# Design review: a nanobody against a betaproteobacterial carrier domain-containing protein

Target sequence, possibly a single domain of the protein: MDAGAKQKLREFLKESLGKLGDHKDFSDSDSIFISGRLDSFSMMNLIMYLEESCGVDFSDFDFDVDLVDSVNDIEALVDSRR

Starting nanobody (VHH): QVQLVESGGGLVQAGDSLRLSCAASGRSISNIDIGWFRQALGKEREFVAVISSDGSETYYTDSVKGRFTISRDNAKNTVYLQMNSLKPEDTAVYYCARLMIPFSEDSLNPQFYRYWGQGTQVTVSS

The site on this carrier domain-containing protein had two main parts. A helical face ran from Ser40 to Glu51 and exposed hydrophobic Phe41, Met43, Met44, Ile47 and Met48. Beside it lay an acidic loop bearing Asp57, Asp60, Asp62 and Asp64. The binder's CDR3 spanned both parts, while CDR1 met the loop.

All structures and binding outcomes described here were computed, and none was measured. Numbering is sequential along each chain and follows no antibody scheme. The reference means the best design so far, initially the starting nanobody.

## 1. Ile32→Leu and Leu108→Arg

Ile32→Leu in CDR1 and Leu108→Arg in CDR3 left predicted binding about the same, and neither was kept. Leucine rested against target Asp60 as its isomer had, and binder position 108 made no lasting contact with either side chain.

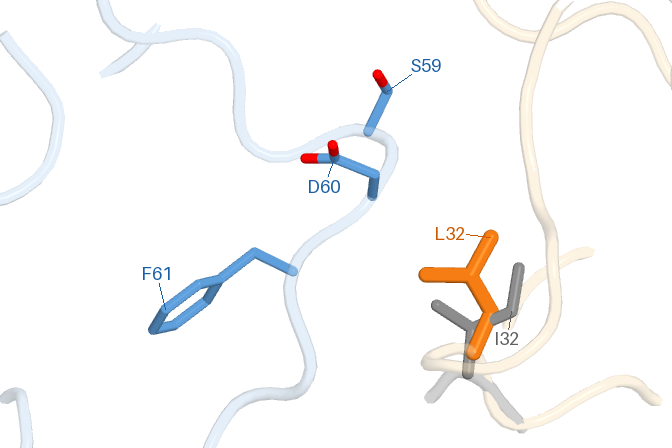
Ile32→Leu beside target Ser59, Asp60 and Phe61, with the old side chain gray, the new one orange and target residues blue. These views use one predicted model apiece and draw its polar contacts as dashes; only those that persist from model to model count as bonds in the text.

## 2. Arg98→Phe and Asp106→Phe

The CDR3 pair Arg98→Phe and Asp106→Phe was predicted to diminish binding and was dropped. Arg98 had hydrogen-bonded to the target backbone at Phe58, Ser59 and Phe61, and Asp106 to target Ser40. Phenylalanine's side chain cannot make those bonds, a plausible cost, although the variant could not be placed reliably.

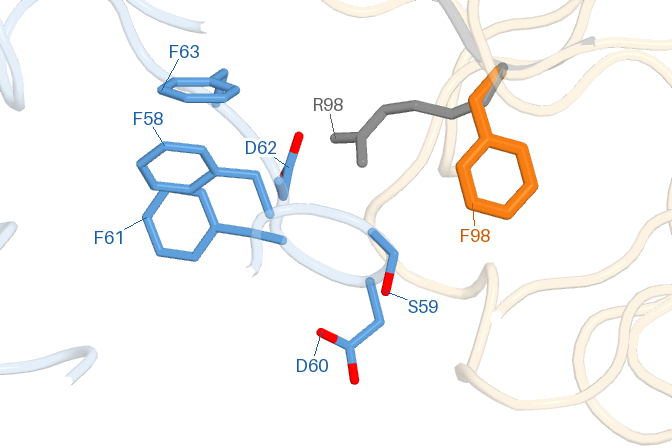
Arg98→Phe overlaid on the reference pose, along the target loop from Phe58 to Phe63.

## 3. Ser53→Phe

With Ser53→Phe in CDR2, the nanobody was predicted to bind more weakly, so serine stayed. It had only grazed target Asp62. A bulky ring may suit that charged edge poorly, but no dependable pose was available to confirm this.

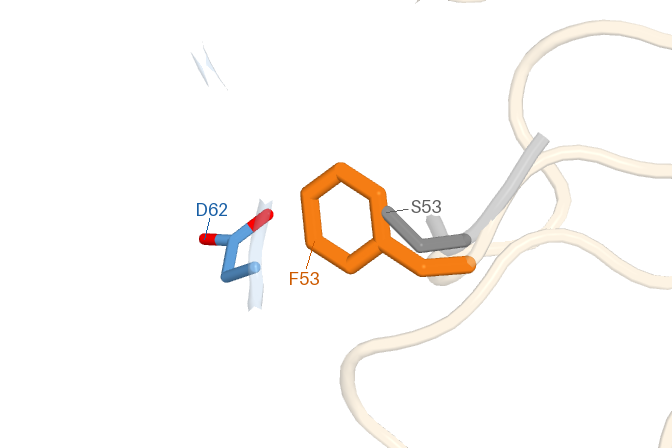
Ser53→Phe near target Asp62.

## 4. Ile32→Leu and Gln111→Trp

Ile32→Leu with Gln111→Trp was predicted to boost binding, and both entered the reference. In CDR3, Gln111 had touched only target Phe41, whereas tryptophan also reached Met44 and Met48. Leu32 stayed against target Asp60, and binder Arg98 lost its bond to the backbone of target Ser59. A broad indole suits such a hydrophobic patch, though this substitution was never tested alone.

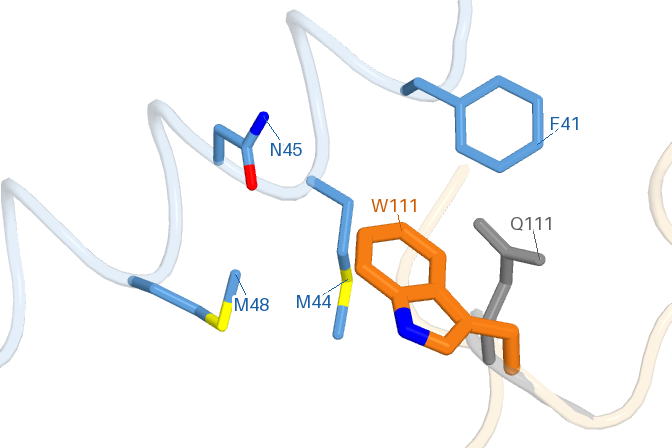
Gln111→Trp with target Phe41, Met44, Asn45 and Met48.

## 5. Ser28→Thr

Ser28→Thr in CDR1 made no appreciable difference to predicted binding and was not adopted. Serine had no persistent contact, and threonine merely brushed target Asp60. Binder Ile101 picked up a contact with target Met44, without evident benefit.

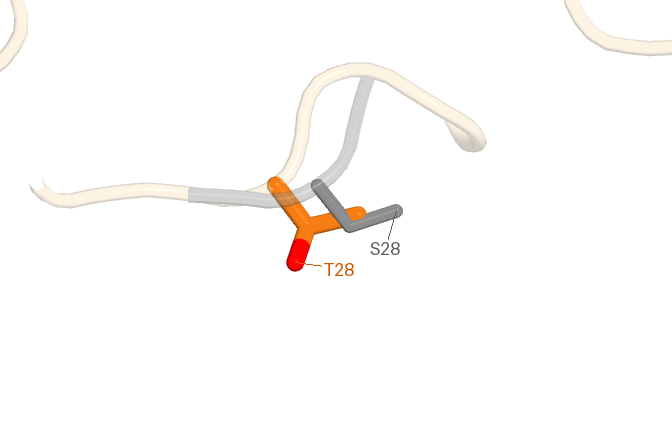
Ser28→Thr, with no target residue near enough to be drawn.

## 6. Arg27→Tyr and Phe112→Ser

The variant carrying Arg27→Tyr and Phe112→Ser was predicted to bind far more weakly and was discarded. In CDR1, Arg27 had formed salt bridges with target Asp57 and Asp60 and a hydrogen bond with Ser59. In CDR3, Phe112 had covered target Ser40, Phe41 and Met44. The new pose was uncertain, and losing the charge, the ring or both could have been responsible.

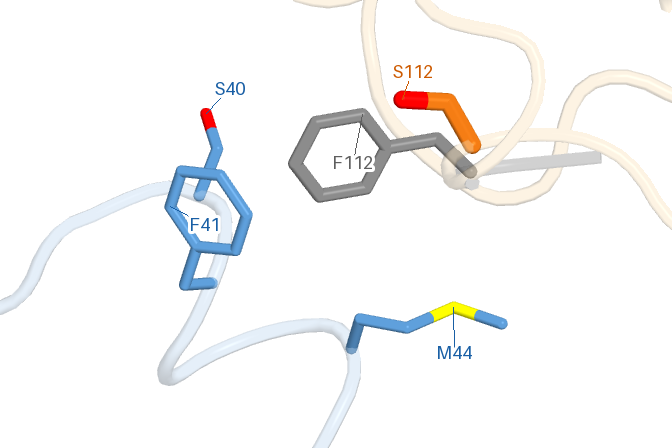
Phe112→Ser overlaid on the reference pose, beside target Ser40, Phe41 and Met44.

## 7. Met100→Val and Arg114→Gln

Together, Met100→Val and Arg114→Gln in CDR3 were predicted to diminish binding sharply, and the reference stood. Both original residues had lain against target Met44, with Met100 also reaching target Ile47. The shorter replacements may have fallen short of the helix, though no trustworthy pose emerged.

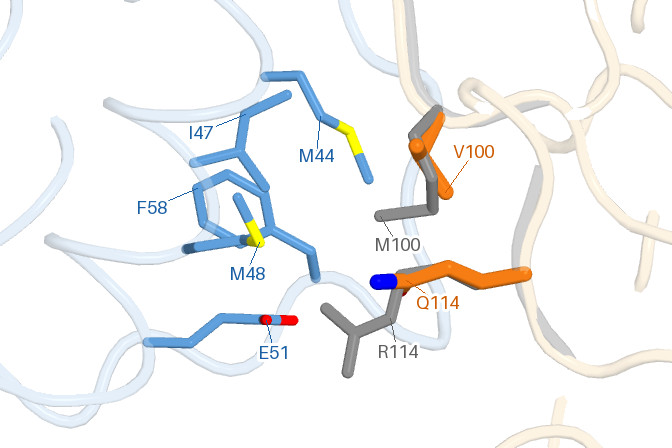
Met100→Val and Arg114→Gln overlaid on the reference pose, near target Met44, Ile47 and Glu51.

## 8. Arg114→Tyr and Tyr115→Pro

Arg114→Tyr with Tyr115→Pro gave a design predicted to bind much more weakly, which was set aside. Arg114 had leaned on target Met44, and Tyr115 on target Ser59. Proline removes an aromatic ring and restricts the backbone, so the end of CDR3 may have been distorted, but the pose was too uncertain to assign a cause.

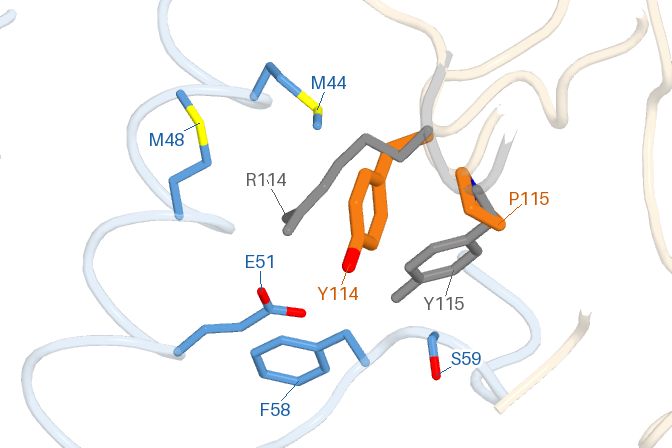
Arg114→Tyr and Tyr115→Pro near target Met44, Glu51 and Ser59.

## 9. Ser52→Asp and Arg98→Lys

After Ser52→Asp and Arg98→Lys, the nanobody was predicted to bind more tightly and became the reference. Arg98 had bonded to the target backbone at Phe58 and Phe61; lysine kept the second bond and settled against Ser59. CDR2 position 52 had no stable contact before or after. A compact amine may fit this acidic loop well, but the contacts did not clearly explain the gain.

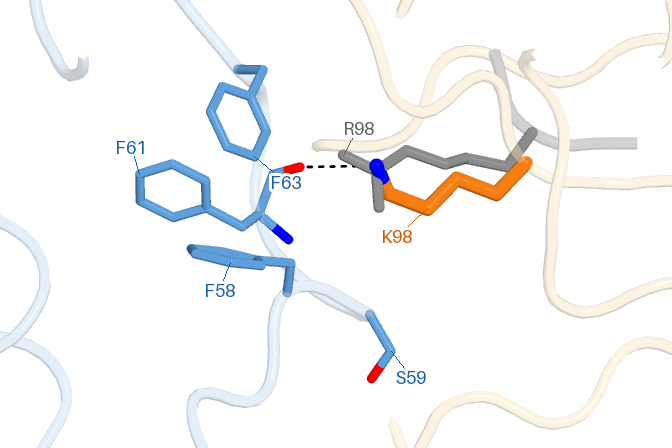
Arg98→Lys among target Phe58, Ser59, Phe61 and Phe63.

## 10. Lys98→Arg and Tyr115→Phe

Lys98→Arg combined with Tyr115→Phe was predicted to diminish binding greatly, and neither was retained. Arginine regained its bond to the backbone of target Phe58. Phe115 still touched target Ser59 but lacked the hydroxyl that had bonded to Glu51, and binder Val2 lost a backbone hydrogen bond to target Ser59. The reversal and the missing hydroxyl could each have contributed.

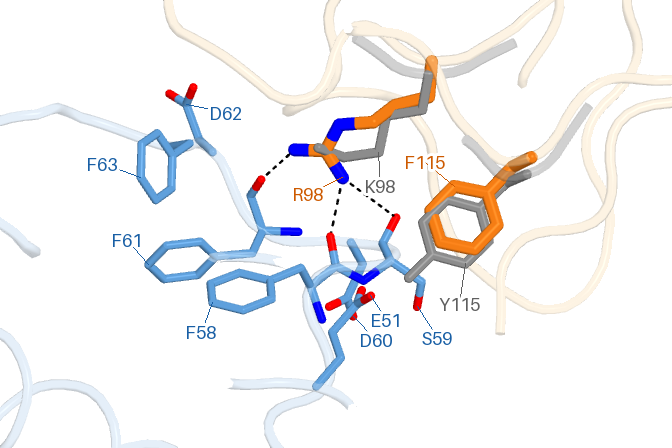
Lys98→Arg and Tyr115→Phe with target Glu51 and the loop from Phe58 to Phe63.

## 11. Asn31→Asp and Leu32→His

The CDR1 substitutions Asn31→Asp and Leu32→His were predicted to diminish binding and went no further. Asn31 had skimmed the target loop, whereas Asp31 pressed against its Asp62, possibly causing repulsion. His32 traded leucine's contact with target Asp60 for packing and a hydrogen bond at Ser59. Binder Lys98 also lost its bond to the backbone of target Phe61.

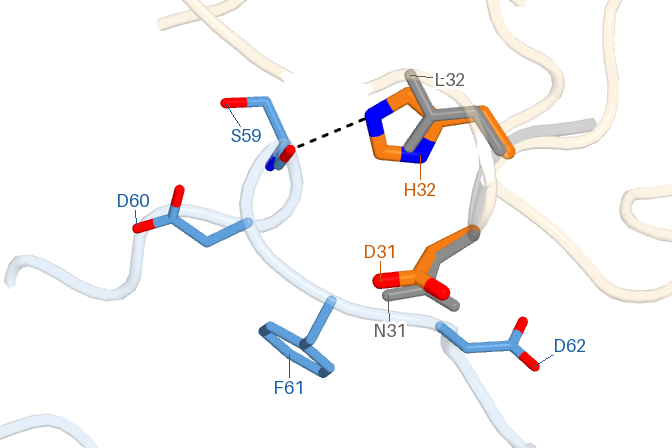
Asn31→Asp and Leu32→His beside target Ser59, Asp60, Phe61 and Asp62.

## 12. Arg27→Gln and Tyr115→Met

With Arg27→Gln and Tyr115→Met, the design was predicted to bind far more weakly, leaving the reference unchanged. Neutral glutamine could not reproduce the salt bridges to target Asp57 and Asp60, nor methionine the hydrogen bond to target Glu51. Without a reliable pose, these remained chemical inferences.

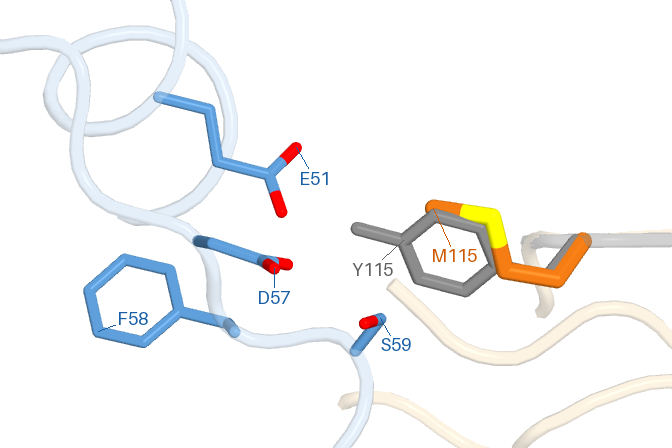
Tyr115→Met overlaid on the reference pose, near target Glu51, Asp57, Phe58 and Ser59.

## 13. Ile101→Ala

Ile101→Ala in CDR3 was predicted to diminish binding severely, so isoleucine remained. It had nestled against target Met43 and Met44, while alanine held no consistent contact. Neighbouring binder Met100 also lost touch with target Ile47, suggesting that isoleucine both covered hydrophobic surface and helped position CDR3.

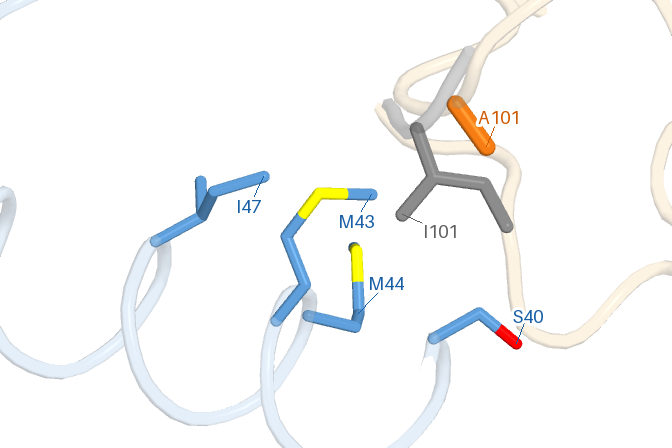
Ile101→Ala facing target Ser40, Met43, Met44 and Ile47.

## 14. Asp33→Arg

Asp33→Arg in CDR1 was predicted to boost binding and was carried forward. Aspartate had sat near the like charge of target Asp62. Arginine formed salt bridges with target Asp62 and Asp64, bonded to the backbone of Phe63, and also engaged Asp62 through its own backbone. Binder Lys98 gained a salt bridge to target Asp62, while binder Arg114 lost one to target Glu51. Turning repulsion into attraction probably accounted for the gain.

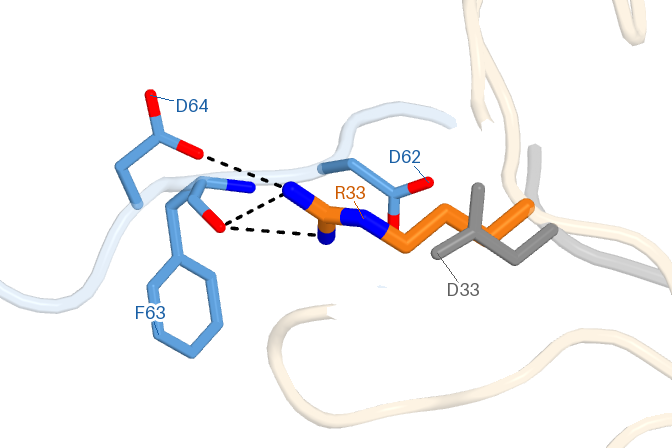
Asp33→Arg beside target Asp62, Phe63 and Asp64.

## 15. Asp106→Ser and Leu108→Arg

Predicted binding was essentially unchanged by Asp106→Ser and Leu108→Arg, and the pair was not kept. Position 106 went from a hydrogen bond with target Ser40 to a glancing touch, while position 108 again found no steady partner. That bond therefore seemed dispensable.

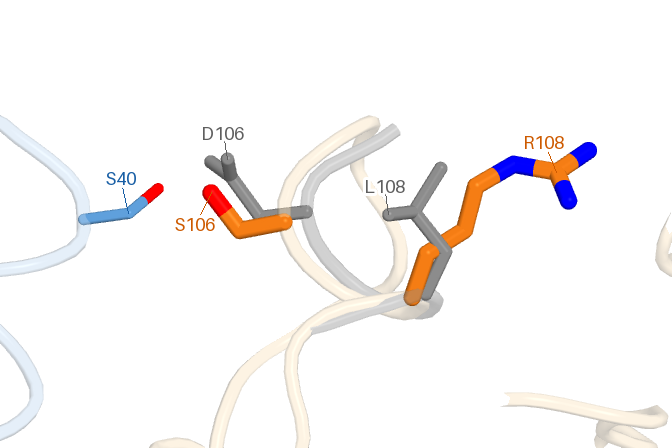
Asp106→Ser and Leu108→Arg with target Ser40.

## 16. Met100→Tyr and Tyr115→Val

The design with Met100→Tyr and Tyr115→Val was predicted to bind about as tightly as the reference and did not replace it. Tyr100 preserved methionine's contacts with target Met44 and Ile47, extended to Phe58 and bonded to the backbone of Ser59. Val115 lost the bond to target Glu51, and binder Arg27 its salt bridge to target Asp57. Gains and losses may have cancelled.

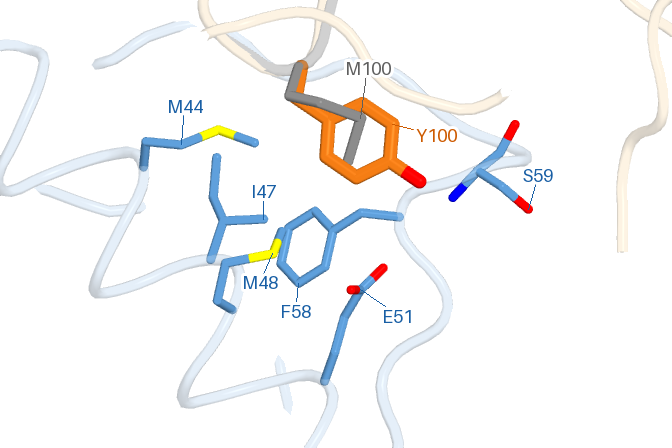
Met100→Tyr among target Met44, Ile47, Phe58 and Ser59.

## 17. Arg33→Tyr and Tyr115→Phe

Arg33→Tyr with Tyr115→Phe was predicted to diminish binding, and both were dropped. Tyr33 kept the backbone bond to target Asp62 but neither salt bridge, and Phe115 again lost the bond to target Glu51. Binder Arg114 regained its salt bridge to that glutamate, apparently too little to compensate.

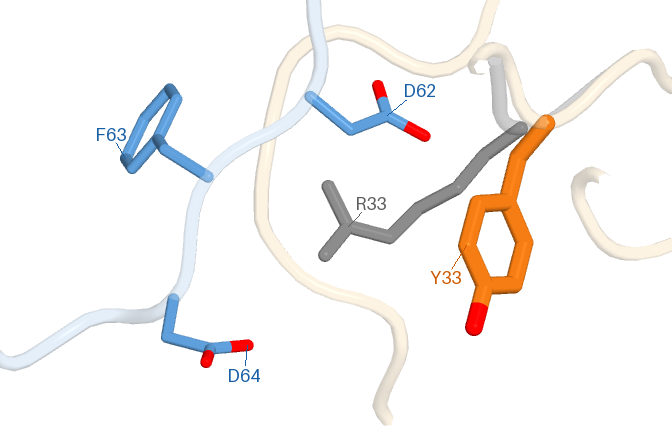
Arg33→Tyr beside target Asp62, Phe63 and Asp64.

## 18. Phe112→Trp and Arg114→Tyr

With Phe112→Trp and Arg114→Tyr, the nanobody was predicted to bind much more weakly, and the reference held. Trp112 exchanged target Phe41 and Met44 for Met43. Tyr114 kept target Met44, adding Met48 and a hydrogen bond to Glu51. Meanwhile, binder Leu32 and Arg33 lost contacts with the acidic loop, so extra bulk on the helix may have shifted the whole binder.

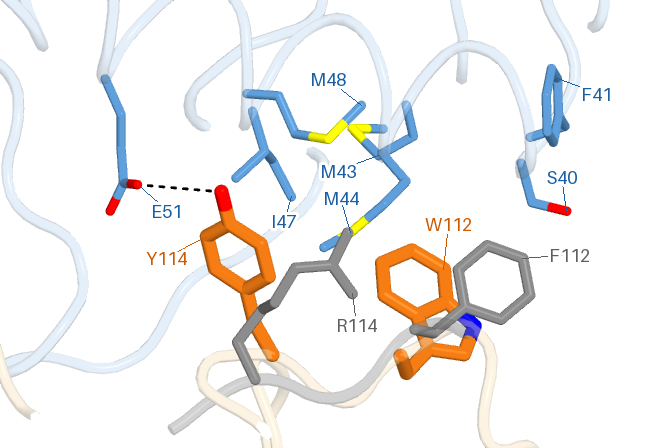
Phe112→Trp and Arg114→Tyr along the target helix, including Phe41, Met43, Met44, Met48 and Glu51.

## The final design and what the target favors

The best design came from step 14 and was predicted to bind far more tightly than the start, with a confidently modelled interface. It carried Ile32→Leu, Asp33→Arg, Ser52→Asp, Arg98→Lys and Gln111→Trp.

Final sequence: QVQLVESGGGLVQAGDSLRLSCAASGRSISNLRIGWFRQALGKEREFVAVIDSDGSETYYTDSVKGRFTISRDNAKNTVYLQMNSLKPEDTAVYYCAKLMIPFSEDSLNPWFYRYWGQGTQVTVSS

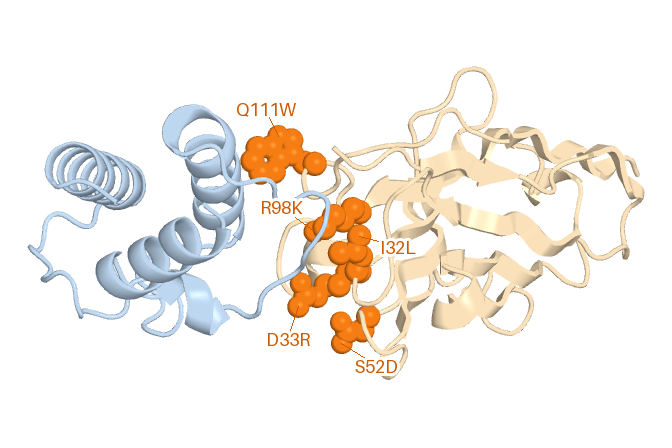
The final complex, with the target pale blue, the binder pale orange and side chains that differ from the start as orange spheres.

Facing the target's acidic loop, the predictions favored positive side chains at binder Arg27, Arg33 and Lys98, with the clearest evidence at 33. Over the helix they favored hydrophobic cover from binder Met100, Ile101, Trp111 and Phe112, of which only position 101 was tested alone. Tyrosine was the safest choice at 115, although its bond to target Glu51 could be spared when Val115 accompanied Tyr100. Binder positions 28 and 108 tolerated the changes tried, as did 106 with serine.

The predictions argued against acidic residues near target Asp62, a bulky ring at binder position 53, shrinking the hydrophobic side chains of CDR3, and installing Trp112 and Tyr114 together. They favored a binder that held the helix and the acidic loop at once.